# Substitutions in a nanobody against a CheW-like protein

The target was the CheW-like protein from Nitrospirillum amazonense.

Target sequence: MAEDGVLLTMERTGRERPALREVFIVVTDMSGRRHALAPSFIAGISDADDTAMNACVTLRTGAVLLITESLDALMSRLGACQR

Starting nanobody, numbered sequentially along the chain: QVQLQESGGGLVQAGGSLRLSCAASGRTVSDLFMGWYRQAPGKERELVATISDLGILDYADSVRGRFTIARDNAKNTVYLQMNSLNPEDTAVYYCNAGDVDRRRMRITHYWGQGTQVTVSS

Predicted starting complex, target first:
């Protein structure tokens, strides 16, 4: 029954928050393409140049994405995700 | 070397419209990551809109549905059409060209001089 699934995901006093939130963070790369990344799959973040306007995201696979937001902006979003 | 010339800023009443232009020289705009940024007094510069070298568009949430970025390759110019302006849109607007080297994972940024947009209530 859908109600049982809803009750499990909406426990207000339980140990875990509802499963309604995305576990993924969506980033846009410098081609304009979007990527949904699990925060735990990010190996590192660095500035892409001296302006610090864009971040390089290194994935645990070794792949690197150039994204349209700064390291500071991405770190703020990642902090919100962990809460 | 990329040089950017902005125009179209000015004073406009709330609810009004403006179109900003960014004429580029030195490189073809379709080969660059083009964007508009803005900075209000006492605030950090923020991204407004971008058009990628592939033509893919992105917008800040605060302007989505009101602003439109467009590229005219024949004139080597990028535009920002701003509709339904409100006083919170008041800022200096900057054109940016990002020359992306995906092999080296580097970006070289070029900036225009900025053009003032003032929205009166």
């Amino acid at each position: 029954m859908a109600e049982d699934g809803v009750l499990l995901t909406m426990e207000r006093t339980g140990r875990e928050r509802p499963a309604l939130r995305e576990v993924f963070i969506v980033v846009t790369d410098m081609s304009g393409r979007r990527h949904a990344l699990a925060p735990s799959f990010i190996a590192g973040i660095s500035d892409a140049d001296d302006t610090a306007m864009n971040a390089c995201v290194t994935l645990r696979t070794g792949a690197v994405l150039l994204i349209t937001e700064s390291l500071d902006a991405l770190m703020s979003r990642l902090g919100a995700c962990q809460r | 070397q990329v040089q950017l010339q902005e125009s179209g800023g000015g004073l406009v009443q709330a609810g009004g419209s403006l179109r900003l232009s960014c004429a580029a020289s030195g490189r073809t705009v379709s080969d660059l990551f083009m964007g508009w940024y803005r900075q209000a007094p006492g605030k950090e510069r923020e991204l407004v809109a971008t058009i990628s070298d592939l033509g893919i568009l992105d917008y800040a949430d605060s302007v989505r549905g009101r602003f439109t970025i467009a590229r005219d390759n024949a004139k080597n110019t990028v535009y920002l059409q701003m509709n339904s302006l409100n006083p919170e849109d008041t800022a200096v607007y900057y054109c940016n060209a990002g020359d992306v080297d995906r092999r080296r994972m580097r970006i070289t940024h070029y900036w225009g001089q900025g053009t003032q947009v003032t929205v009166s209530s």

All structures and binding outcomes below are in silico predictions, not measurements.

## 1. Ile56→Thr

After Ile56→Thr in CDR2, the predicted affinity for the target was much lower. Ile56 had packed against target Gly32, whereas the variant could not be placed reliably on the target. Glycine has no side chain and leaves its backbone open to a nonpolar partner, a role that the smaller, more polar threonine probably filled poorly. The starting design remained the parent.

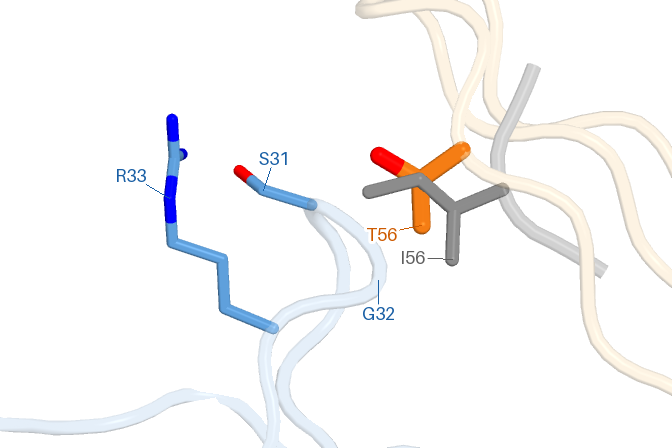
Ile56→Thr near target Ser31, Gly32 and Arg33, with the old side chain gray, the new one orange and target residues blue. The close-ups each come from a single predicted structure, whose polar contacts are dashed; the description keeps to bonds found in a majority of the models.

## 2. Arg102→Tyr

In the Arg102→Tyr variant, the binder's modelled hold on the target was much stronger. Arg102, in CDR3, had hydrogen-bonded to target Ser31 and the backbone of Met30. Tyrosine instead packed against target Leu66, and binder Arg106 gained a hydrogen bond to the backbone of target Ala48. Covering a leucine with an aromatic ring was plausibly worth more than the arginine's bonds, for which water competes. This variant became the parent.

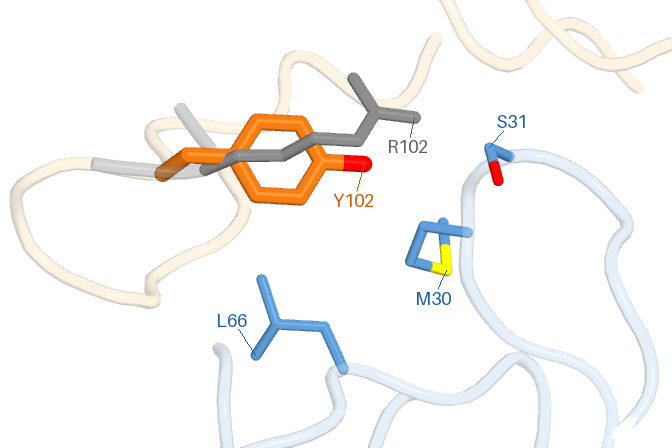
Arg102→Tyr with target Met30, Ser31 and Leu66.

## 3. Leu54→Met and Ile56→His

Once Leu54→Met and Ile56→His were made, the binder was predicted to grip the target far more loosely than the parent did. These CDR2 residues had rested on target Ser31 and Gly32, respectively, and no dependable binding arrangement emerged without them. A polar histidine at position 56 may have shared threonine's drawback, but the flexible methionine could also have contributed. Neither substitution was kept.

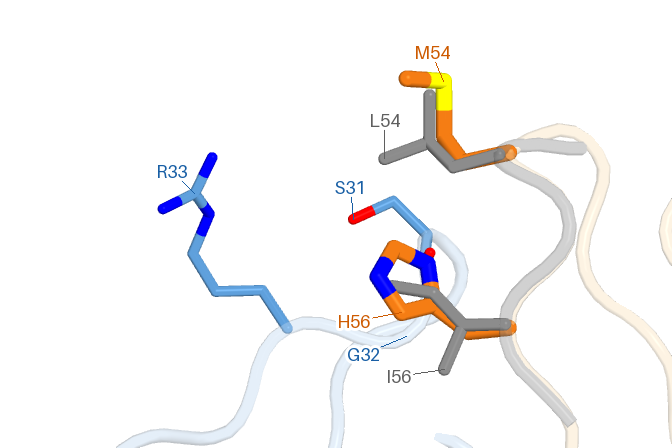
Leu54→Met and Ile56→His beside target Ser31, Gly32 and Arg33.

## 4. Phe33→Arg

The Phe33→Arg variant, built from the parent, was computed to be the weaker binder. In CDR1, Phe33 had packed against target Met30 and Thr68, both of which arginine only grazed. A flat, nonpolar ring suits a methionine side chain and a threonine methyl group, and the flexible, charged replacement apparently covered them less well. Phe33 was retained.

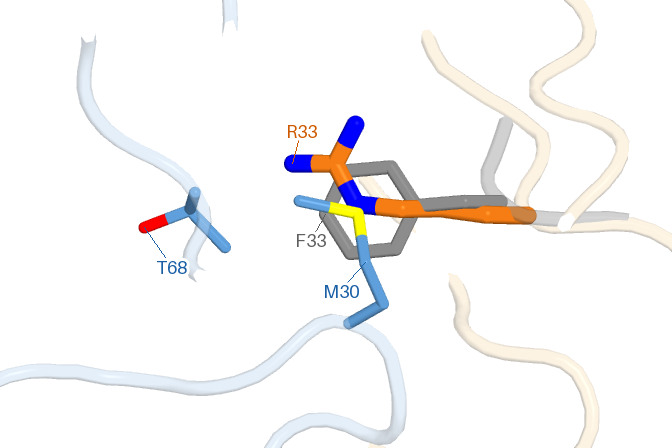
Phe33→Arg with target Met30 and Thr68.

## 5. Gly98→Ala

After Gly98→Ala in CDR3, the predicted affinity was higher. Gly98 had made no consistent contact with the target, and alanine just brushed target Met30. So light a contact did not readily explain the gain. The methyl group may have filled a small gap, or alanine's more restricted backbone may have steadied the base of the loop. The variant became the new parent.

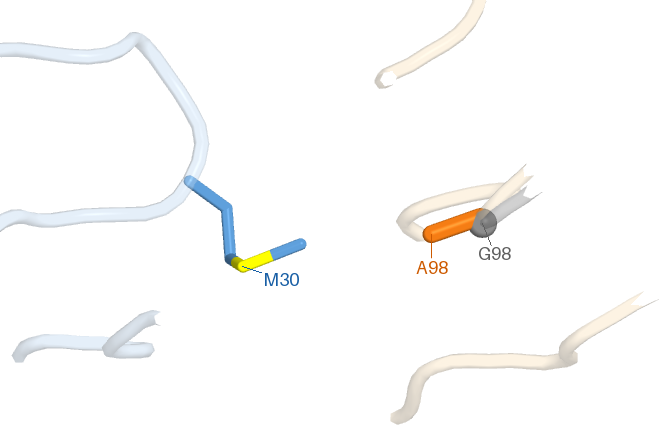
Gly98→Ala near target Met30.

## 6. Asp58→Asn and Ile107→Gln

In the variant carrying Asp58→Asn and Ile107→Gln, the modelled hold was much weaker, and the binder sat differently on the target. Ile107, in CDR3, had packed against target Met30, Ala48, Asn54 and Leu66, with a backbone-to-backbone hydrogen bond to Ala48. Gln107 instead lay along target Gly44, Ile45 and Ser46, hydrogen-bonding to that stretch and to Cys56 and Thr58. In CDR2, Asn58 touched target Ala63, whereas Asp58 had lacked a steady partner.

The new polar contacts evidently did not compensate for the original arrangement. Loss of a nonpolar anchor at position 107 was a plausible cause, although the substitutions were not tested separately. Both were discarded.

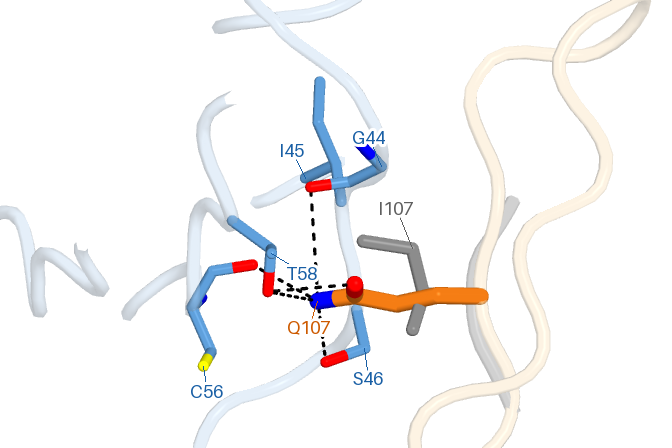
Ile107→Gln with target Gly44, Ile45, Ser46, Cys56 and Thr58, the old binder laid onto the new pose.

## 7. Ile107→Leu

Once Ile107→Leu was made, the binder was expected to grip more loosely than the parent. Leucine kept the backbone bond to target Ala48 and the packing on Met30 and Asn54, but exchanged packing on Ala48 and Leu66 for contact with Asp49. Binder Tyr102 also lost target Leu66, and binder Arg106 lost its bond to the Ala48 backbone. Leucine is as large as isoleucine but branches farther from the main chain, so shape appeared to matter as well as hydrophobicity. The parent was unchanged.

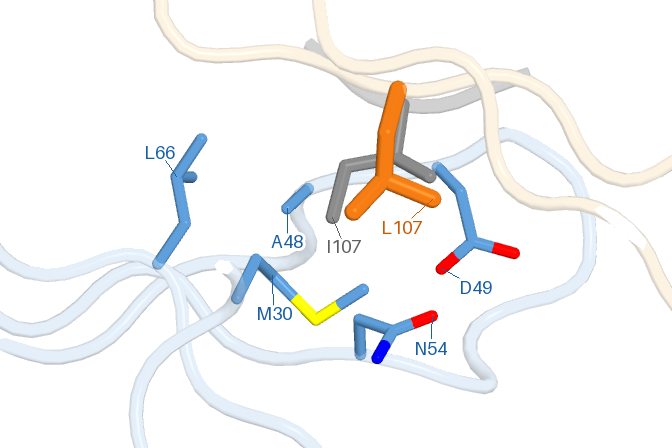
Ile107→Leu among target Met30, Ala48, Asp49, Asn54 and Leu66.

## 8. Ser52→Arg

Built from the parent, the Ser52→Arg variant was predicted to be by far the weaker binder. Ser52, in CDR2, had sat against target Ser31 and hydrogen-bonded to its backbone. With arginine, the position of the binder became uncertain. Such a close approach to the target loop probably left room for a small hydroxyl-bearing residue but not a long, charged one. Ser52 was kept.

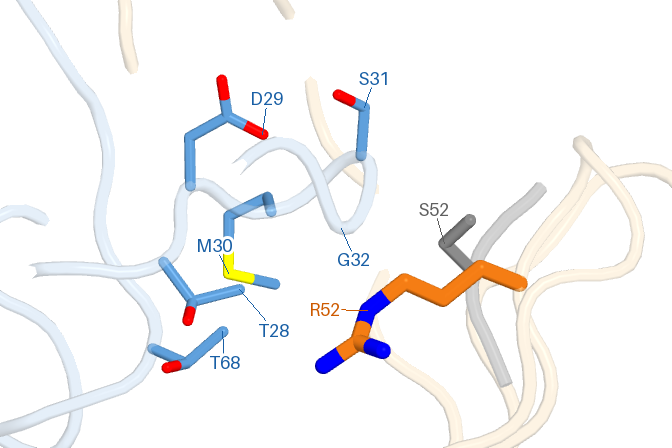
Ser52→Arg beside target Thr28 to Gly32 and Thr68.

## 9. Phe33→Leu and Asp58→Pro

After Phe33→Leu and Asp58→Pro, the computed affinity was much lower, and no convincing complex was obtained. Leucine removed the ring that had covered target Met30 and Thr68. Asp58 had no stable target contact to lose, but proline restricts the backbone and lacks an amide hydrogen, so it could have distorted the end of CDR2. Either change might have been responsible, and neither was carried forward.

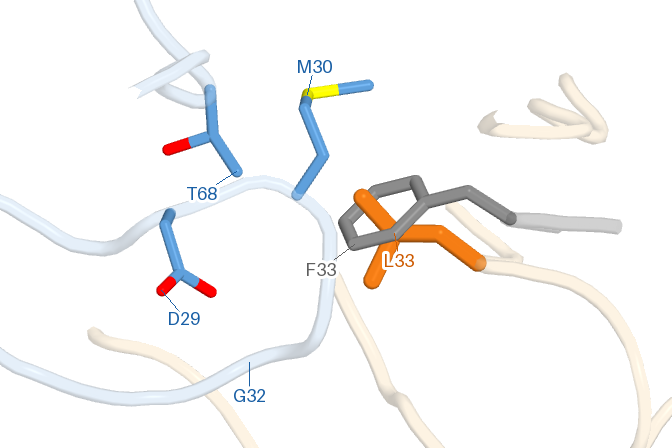
Phe33→Leu with target Asp29, Met30, Gly32 and Thr68.

## 10. Ile56→Asn

In the Ile56→Asn variant, the predicted hold on the target was much weaker. Asparagine still packed against target Gly32 and even added a hydrogen bond to the Ser31 backbone, so the contacts alone did not account for the decline. Together with the threonine and histidine variants, this suggested that position 56 needed nonpolar bulk more than a hydrogen-bonding group. Ile56 stayed in place.

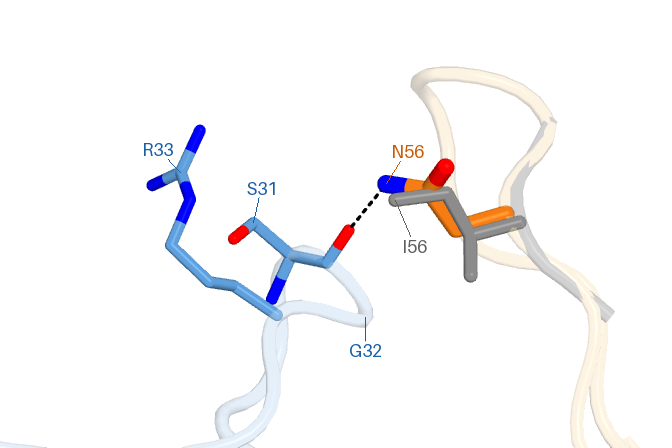
Ile56→Asn near target Ser31, Gly32 and Arg33.

## 11. Arg106→Asp and His109→Met

Once Arg106→Asp and His109→Met were made in CDR3, the modelled grip was far looser than the parent's, with no reliable placement on the target. Arg106 had formed a salt bridge with target Asp50, packed against Ala48 and Asp49, and hydrogen-bonded to the backbone of Asp47 and Ala48. His109 had packed against target Asp49 and Met53 and hydrogen-bonded to Asn54. Aspartate would likely be repelled by this acidic loop, and methionine could not reproduce histidine's hydrogen bond. The two effects could not be separated, and the pair was dropped.

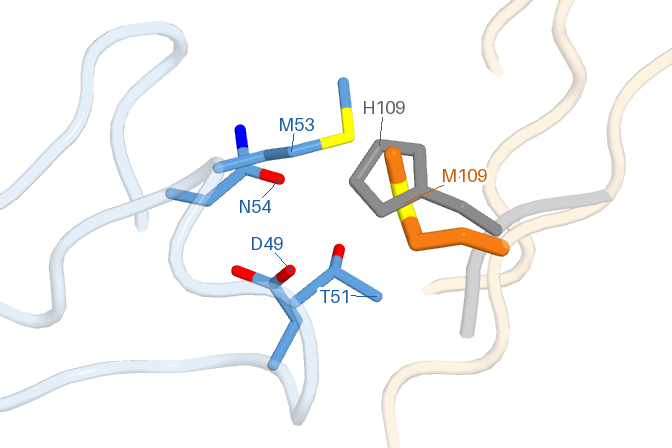
His109→Met with target Asp49, Thr51, Met53 and Asn54, the variant laid onto the earlier design's pose.

## 12. Phe33→Tyr and Ile107→Thr

The variant with Phe33→Tyr and Ile107→Thr was computed to be a much weaker binder than its parent. Tyr33 preserved the packing on target Met30 and Thr68. Thr107 kept the backbone bond to target Ala48 and hydrogen-bonded to Asp49 and Asn54, but no longer packed against Met30, Ala48 or Leu66. Binder Arg106 and His109 also lost their packing on target Asp49. This pattern pointed toward lost nonpolar contact at position 107, though a cost from the tyrosine hydroxyl could not be excluded. Neither substitution was retained.

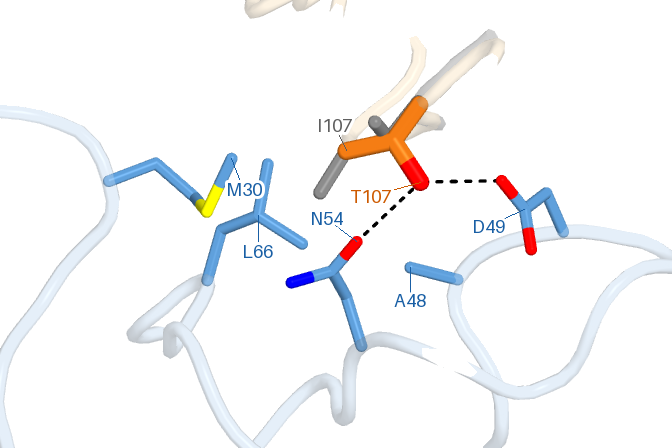
Ile107→Thr among target Met30, Ala48, Asp49, Asn54 and Leu66.

## 13. Arg106→Gln

After Arg106→Gln, the predicted affinity was much lower. Glutamine made only glancing contact with target Ala48 and Leu66, losing arginine's salt bridge to Asp50 and its bonds to the Asp47 and Ala48 backbone. Because this substitution was made alone and introduced no negative charge, it suggested that the acidic loop favored arginine's reach and positive charge over mere polarity. The parent kept Arg106.

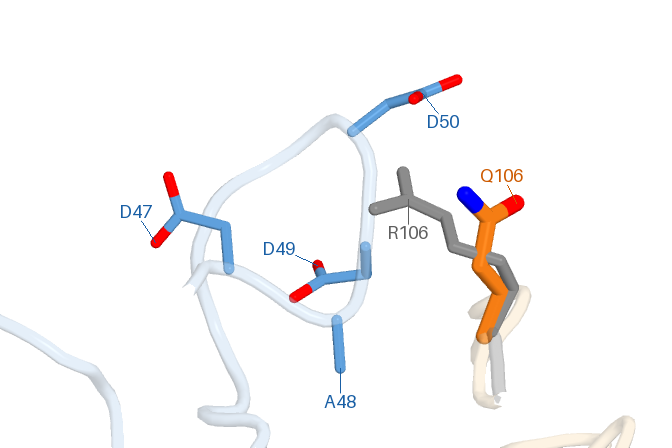
Arg106→Gln beside target Asp47, Ala48, Asp49 and Asp50.

## 14. Met105→Pro and Ile107→Val

In the variant combining Met105→Pro and Ile107→Val, the modelled hold was stronger. Both CDR3 residues kept their predecessors' target partners: Pro105 packed against Val64 and Leu66, and Val107 against Met30, Ala48, Asn54 and Leu66, with the Ala48 backbone bond intact. Elsewhere, binder Asp53 gained a hydrogen bond to target Ser31, binder Leu54 reached target Arg33, and binder Val100 reached target Leu66. Binder Arg106 lost its contacts with target Asp47 and Ala48 but kept the Asp50 salt bridge.

Proline may have stiffened the loop, while valine preserved isoleucine's nonpolar character and branching at the β-carbon. Neither could be credited alone, and both entered the new parent.

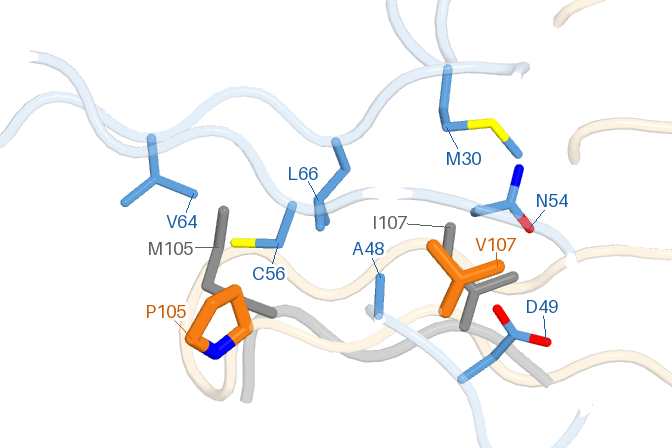
Met105→Pro and Ile107→Val with target Met30, Ala48, Asn54, Val64 and Leu66.

## 15. Asp53→Thr and Tyr102→Met

Once Asp53→Thr and Tyr102→Met were made, the binder was predicted to grip far more loosely than the parent. In CDR2, Thr53 lost aspartate's hydrogen bond to target Ser31. Tyr102 had by then lain across target Val64, Leu65 and Leu66 and hydrogen-bonded to the Leu66 backbone, whereas methionine only packed against Leu66. The contacts of binder Leu54 with target Arg33 and of binder Val100 with target Leu66 also disappeared. Both sites lost interactions, so either could have contributed. The parent was retained.

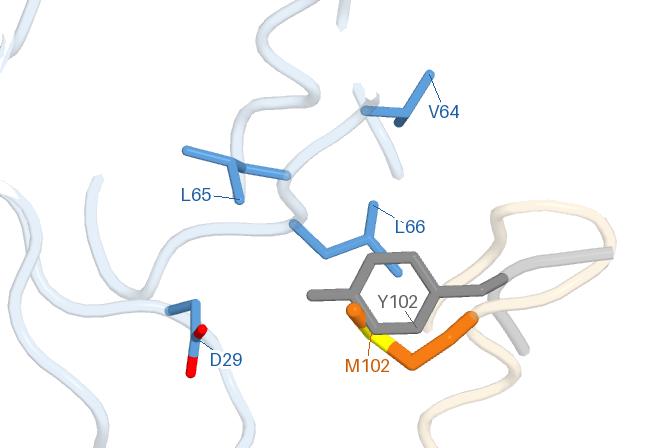
Tyr102→Met with target Asp29, Val64, Leu65 and Leu66.

## 16. Tyr102→Asp

The Tyr102→Asp variant, built from the same parent, was expected to be a much weaker binder and had no well-defined placement on the target. Aspartate replaced the ring covering target Val64 to Leu66 with a short, charged group. As with arginine earlier, a charged residue seemed ill-suited to this nonpolar strand. Tyr102 was kept.

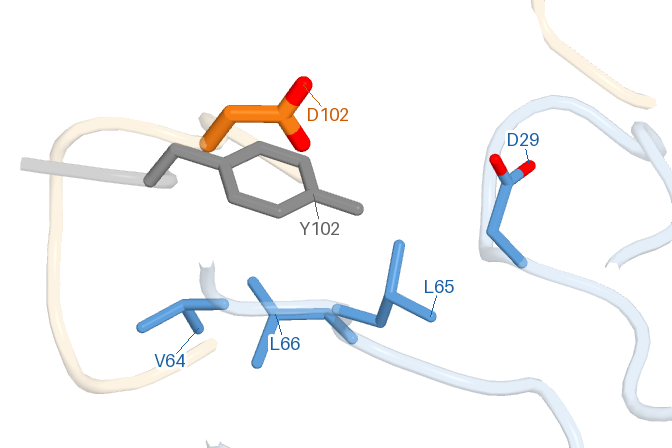
Tyr102→Asp with target Asp29, Val64, Leu65 and Leu66, the variant laid onto the earlier design's pose.

## Final design and the target's preferences

The best design overall came from trial 14 and carried Gly98→Ala, Arg102→Tyr, Met105→Pro and Ile107→Val. It was predicted to bind much more strongly than the starting nanobody, with a confidently modelled interface.

Final sequence: QVQLQESGGGLVQAGGSLRLSCAASGRTVSDLFMGWYRQAPGKERELVATISDLGILDYADSVRGRFTIARDNAKNTVYLQMNSLNPEDTAVYYCNAADVDYRRPRVTHYWGQGTQVTVSS

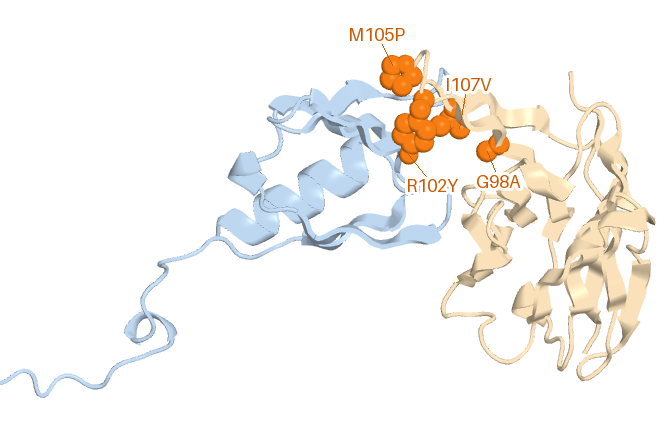
The final complex, with the target pale blue, the binder pale orange and side chains that differ from the start as orange spheres.

The predictions favored close nonpolar coverage of target Met30 and the Val64 to Leu66 strand. On the binder, this meant aromatic rings at Phe33 and Tyr102 and a β-branched, nonpolar residue at position 107, whose backbone paired with target Ala48. Val100 and Pro105 extended this surface, and alanine was preferred to glycine at position 98.

Around the target's Ser31 and Gly32, the favored binder kept a small Ser52 and a nonpolar Ile56, supported by Asp53 and Leu54. At the acidic loop, it needed the positive charge of Arg106 opposite target Asp50. Binder His109 hydrogen-bonded to target Asn54 and joined the framework residues Tyr37 and Trp111 on target Met53, although none of these three was varied alone.

The predictions argued against polar residues at binder positions 56 and 107, leucine at 107, charge at 33 or 102, a bulky residue at 52, and loss of the positive charge at 106. New hydrogen bonds did not rescue variants that gave up well-fitted nonpolar side chains.